Substitutions in a nanobody designed against an ArsR family regulator

The target is an ArsR family transcriptional regulator from unclassified Candidatus Bathyarchaeota.

Target sequence: MNPMNDRLIPITIIETLQRSGALEFDSLYKAVSKFHGELDERLFEDYIMDLEIRGLIRVYNMARGKRRVELVK

Starting nanobody, numbered sequentially rather than by an antibody scheme: QVQLVESGGGLVQAGGSLRLSCAASGFTISDYLTAWFRRAPGKEREFVAAITSNGRVTFYTDSVKGRFTISRDHAKNTVSLQMNSLRPEDTAVYYCATPDPDEPSFYWGQGTRVTVSA

All structures and binding outcomes described here are computational predictions, not experimental measurements.

The first variant, Asp31Thr/Ser53Gly, weakens the modelled interaction. Binder residue 31 keeps its backbone hydrogen bond to target Arg19, but glycine lacks the hydroxyl through which Ser53 bonds to target Glu15, leaving only the backbone bond there. This loss is a likely cause, and the starting design remains the current lead.

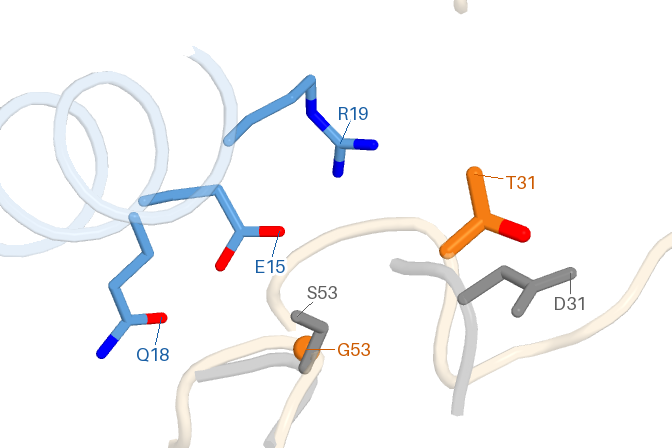
Ser53Gly and Asp31Thr, with old side chains in gray, new ones in orange, and target Glu15, Gln18 and Arg19 in blue. Dashes in these pictures mark polar contacts in a single prediction; the text counts only contacts that most of the models share.

Leu33Ile/Pro104Gly is superior by the score and becomes the current lead. In CDR1, Ile33 rests against target Ile11 and Glu15 just as leucine does, while CDR3 residue 104 stays at the margin of the interface. Framework Phe37 exchanges target Asn5 for the more hydrophobic Met4, but these small shifts do not clearly explain the gain.

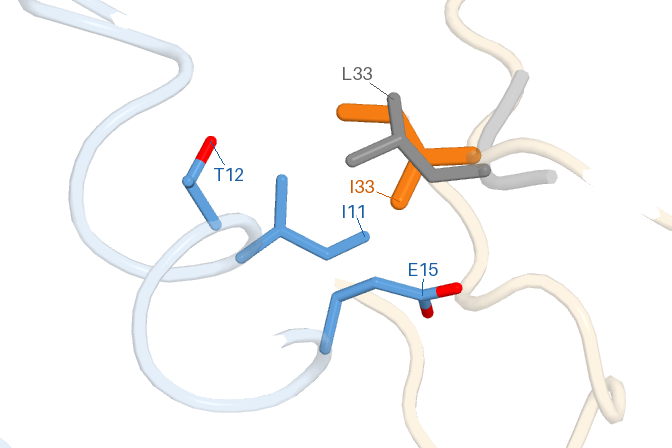
Leu33Ile beside target Ile11, Thr12 and Glu15.

With Phe59Val/Phe106Thr, the modelled interaction gets weaker. In CDR2, Phe59 covers a hydrophobic patch formed by target Pro10, Ile11, Ile14, Leu51 and Leu56, which the shorter valine hardly reaches. In CDR3, Phe106 lies against target Asn5 and Leu8, whereas threonine finds no stable partner. Lost packing at either site could account for the decline.

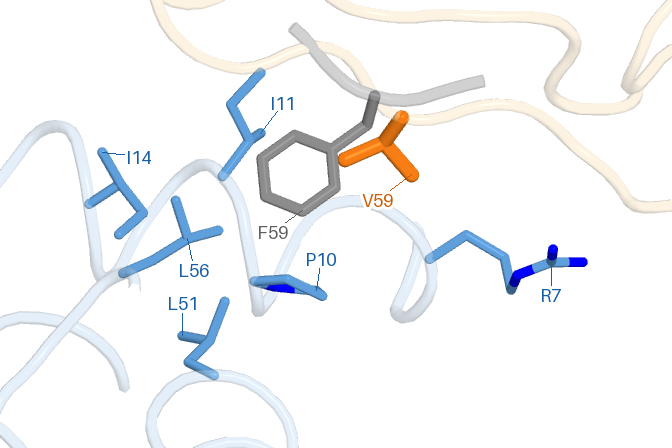
Phe59Val with target Arg7, Pro10, Ile11, Ile14, Leu51 and Leu56.

The CDR1 variant Ile33Pro/Ala35Leu scores as inferior to the current lead. Pro33 still meets target Ile11 and Glu15, and Leu35 packs against target Leu8, which alanine only grazes. Elsewhere, binder Arg45 loses target Met4 and binder Phe59 loses target Leu51. Proline may strain the backbone, or leucine may shift how the nanobody sits.

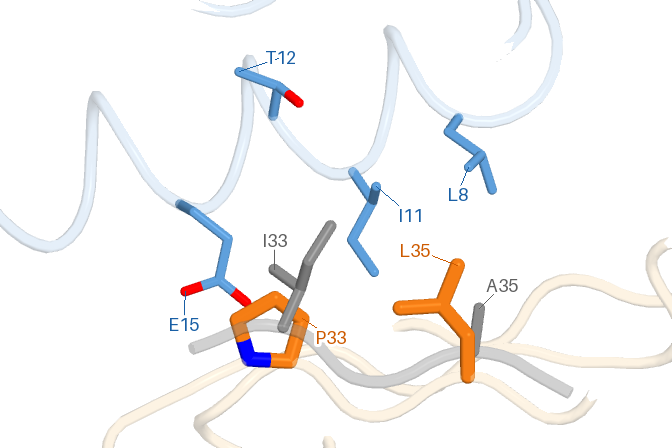
Ile33Pro and Ala35Leu near target Leu8, Ile11, Thr12 and Glu15.

Ile51Gln/Phe59Val gives a weaker modelled interaction. Binder residue 51 makes only glancing contact with target Ile11 in either form, while Val59 retains just Ile11 from the target patch that phenylalanine covers. Both variants containing Val59 decline, which suggests that a small aliphatic group cannot replace the ring, although neither isolates it.

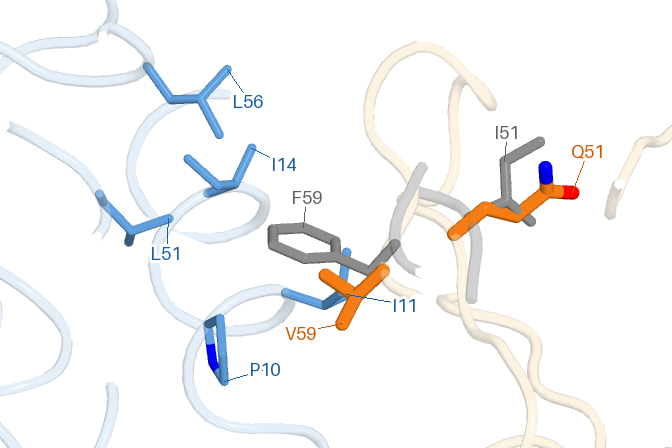
Phe59Val and Ile51Gln with target Pro10, Ile11, Ile14, Leu51 and Leu56.

With Asp31Asn/Pro101Leu, the modelled interaction gets stronger, and both substitutions join the current lead. Asn31 preserves the backbone bond to target Arg19. In CDR3, Pro101 only brushes target Phe35, but leucine packs against that ring and against target Thr12 and Glu15. Burial of this longer hydrophobic side chain is a plausible source of the gain, though a contribution from Asn31 cannot be excluded.

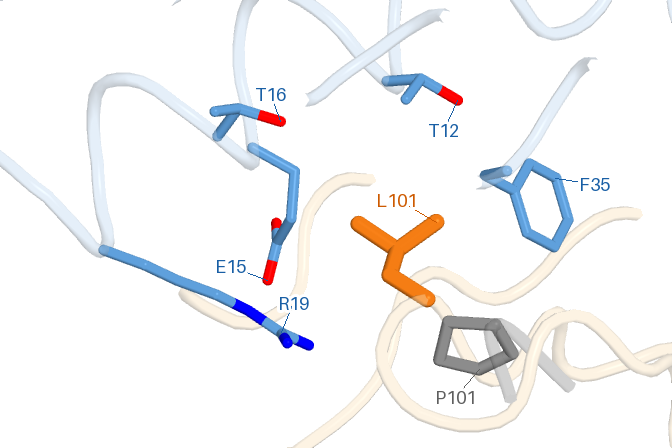
Pro101Leu among target Thr12, Glu15, Thr16, Arg19 and Phe35.

Ser53His/Phe59Trp is far inferior by the score. The nanobody can no longer be placed reliably on the target, so its new contacts are unknown. In the current lead, Ser53 bonds to target Glu15 and Phe59 fits against the target patch around Ile11 and Ile14. Both replacements are bulkier, making crowding at either site a possible cause.

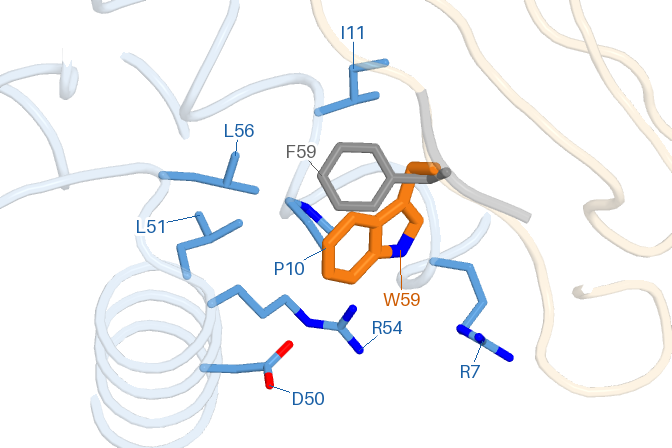
Phe59Trp with target Arg7, Pro10, Ile11, Asp50, Leu51, Arg54 and Leu56.

Ile33Pro/Gly104Pro weakens the modelled interaction. Pro33 keeps contact with target Ile11 and Glu15, and Pro104 settles against target Phe35, but binder Asn31 loses its backbone bond to target Arg19. Binder Ala50 and Thr52 also part from target Ile11 and Gln18, respectively. This second decline with Pro33 suggests that its rigid ring and missing amide hydrogen suit CDR1 poorly.

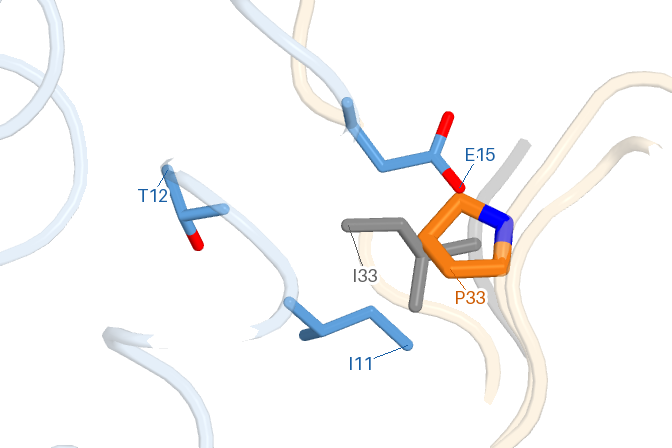
Ile33Pro beside target Ile11, Thr12 and Glu15.

The CDR3 variant Ser105Val/Phe106Ile is superior by the score, and both substitutions are carried into the current lead. Residue 105 remains peripheral, while Ile106 keeps the contact with target Phe35 and gives up target Leu8. In CDR2, Ser53 gains a hydrogen bond to target Gln18, and Asn54 takes over from Thr52 in packing against it. The smaller side chain at 106 may let the nanobody seat more favorably, but its effect is not separated from that of Val105.

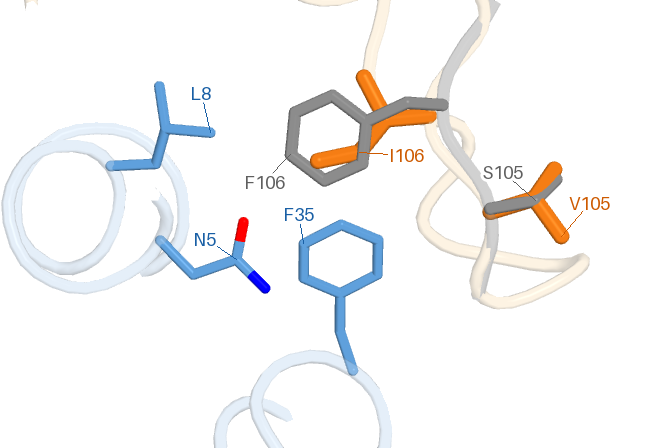
Phe106Ile and Ser105Val near target Asn5, Leu8 and Phe35.

For Tyr32Asp/Pro99Glu, the modelled interaction is weaker. Binder residue 32 scarcely reaches target Arg19 in either form. Glu99 replaces proline's packing against target Phe35 with hydrogen bonds to target Thr12 and His36, while binder Leu101 loses Thr12 and binder Ser53 loses its bond to target Gln18. The new bonds may not repay the lost contacts and the cost of partly burying a charge.

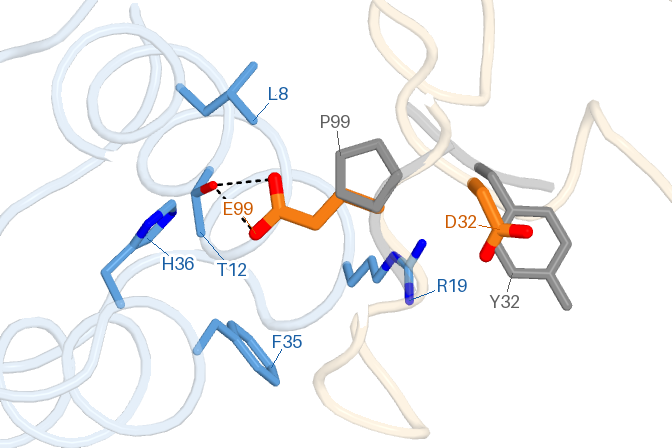
Pro99Glu and Tyr32Asp with target Leu8, Thr12, Arg19, Phe35 and His36.

Ser53Gly/Ile106Phe makes the modelled interaction much weaker. Phe106 regains target Leu8, but Gly53 forfeits the side-chain hydrogen bonds to target Glu15 and Gln18, and binder Asn54 no longer packs against Gln18. Together with the first variant, this points to the serine hydroxyl as important, and the return to phenylalanine may add to the loss.

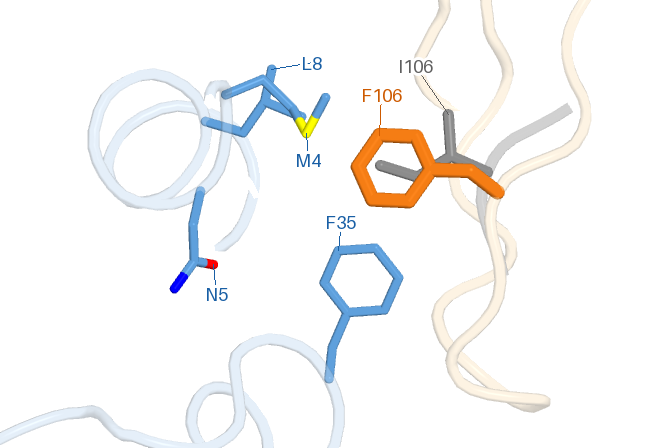
Ile106Phe near target Met4, Asn5, Leu8 and Phe35.

Ala35Tyr/Asp100Val scores as markedly inferior and yields no dependable model of the complex. In the current lead, Ala35 and Asp100 make only faint contact with target Leu8 and Phe35, respectively. Tyrosine may be too large for position 35, consistent with the decline seen with leucine, or valine may reshape CDR3. There are no reliable contacts to decide between these explanations.

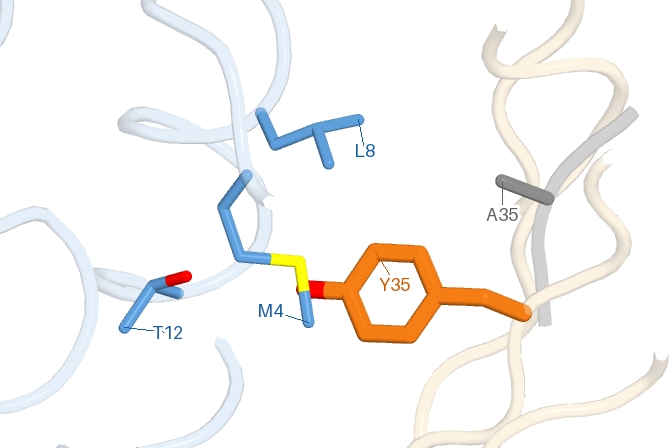
Ala35Tyr with target Met4, Leu8 and Thr12.

With Leu101Asp/Gly104Lys, the modelled interaction gets far weaker. Asp101 still touches target Phe35 but loses target Thr12 and Glu15, and binder Ile106 also comes away from Phe35. Lys104 merely skirts target Lys34. Besides the lost packing, each substitution brings like charges near one another, Asp101 with Glu15 and Lys104 with Lys34, which may compound the effect.

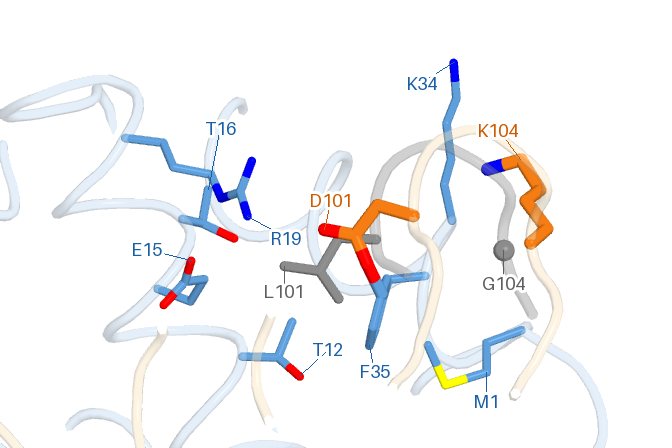
Leu101Asp and Gly104Lys with target residues including Thr12, Glu15, Lys34 and Phe35.

Asn31Glu/Phe59Asp is about level by the score, and the current lead is retained. Glu31 keeps the backbone bond to target Arg19. Asp59 abandons the hydrophobic patch but forms salt bridges with target Arg7 and Arg54, and binder Tyr60 gains a backbone hydrogen bond to Arg7. Pairing with these flanking arginines appears to offset the lost ring, an option that valine lacks.

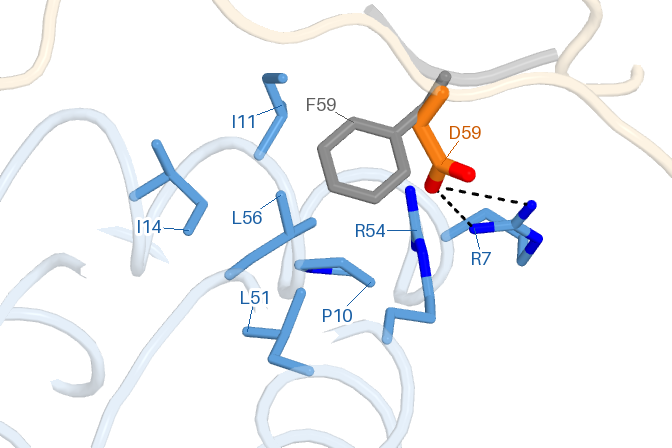
Phe59Asp with target Arg7, Pro10, Ile11, Ile14, Leu51, Arg54 and Leu56.

Asn31Asp/Gly104Pro leaves the modelled interaction essentially unchanged and is not adopted. The backbone bond from residue 31 to target Arg19 persists, and Pro104 adds packing against target Phe35 without evident benefit. Both substitutions restore starting residues, which suggests that the earlier gains owe more to Ile33 and Leu101 than to their partner substitutions.

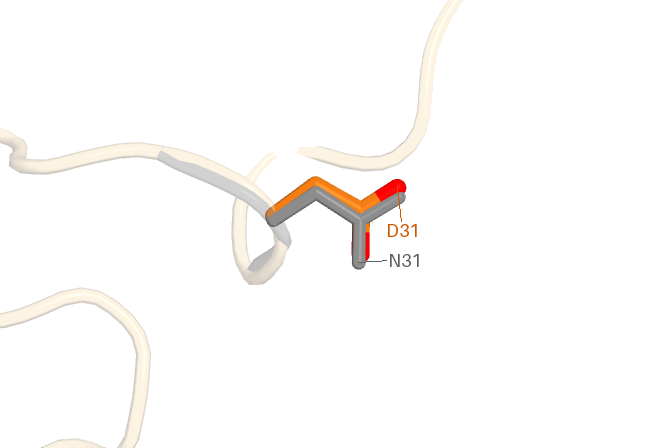
Asn31Asp, with no target residue near enough to be drawn.

Asn31Lys/Ile106Glu is inferior by the score. Lys31 maintains the backbone bond to target Arg19, although both residues are positively charged. Glu106 leaves target Phe35 and only grazes target Met4, and binder Pro99 also moves from Phe35 to Met4. Loss of hydrophobic cover over this aromatic ring is a likely cause, with charge repulsion at position 31 possibly contributing.

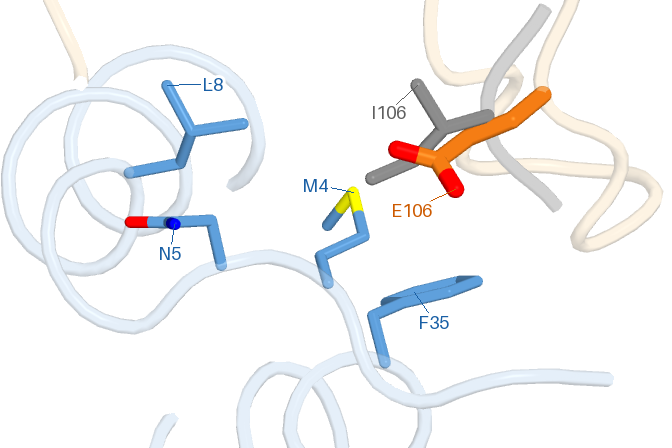
Ile106Glu near target Met4, Asn5, Leu8 and Phe35.

The best design overall carries Asp31Asn/Leu33Ile/Pro101Leu/Pro104Gly/Ser105Val/Phe106Ile. It is far superior to the starting nanobody by the score, and its interface is predicted with confidence.

Final sequence: QVQLVESGGGLVQAGGSLRLSCAASGFTISNYITAWFRRAPGKEREFVAAITSNGRVTFYTDSVKGRFTISRDHAKNTVSLQMNSLRPEDTAVYYCATPDLDEGVIYWGQGTRVTVSA

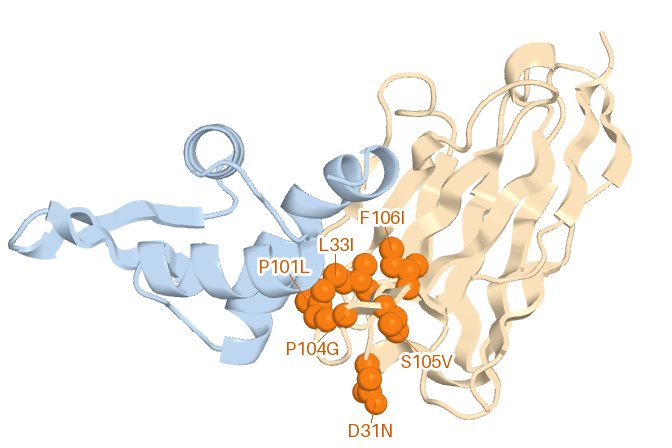
The final complex, with the target in pale blue, the binder in pale orange, and side chains that differ from the start as orange spheres.

The predictions favor a binder that covers the target's helical face around Leu8, Ile11 and Ile14 with hydrophobic side chains. Binder Ile33, Ala50 and Val57, with framework Phe37 and Phe47, supply much of this cover. Binder position 59 is served by phenylalanine on the patch extending to target Leu51 and Leu56, or apparently about as well by aspartate paired with target Arg7 and Arg54. Around target Phe35, the preferred CDR3 residues are nonpolar: Pro99, Leu101 and Ile106. Along the polar edge, the small hydroxyl side chain of binder Ser53 bonds to target Glu15 and Gln18, binder Asn54 also engages Gln18, and binder Asp102 forms a salt bridge with target Arg19. Binder position 31 bonds through its backbone and accepts asparagine, aspartate or glutamate.

Because the substitutions are tested in pairs, the features to avoid are inferred rather than isolated. The predictions disfavor binders with proline at 33, bulky residues at 35, glycine or histidine at 53, valine or tryptophan at 59, or acidic side chains at 99, 101 and 106, where nonpolar residues otherwise cover target Phe35.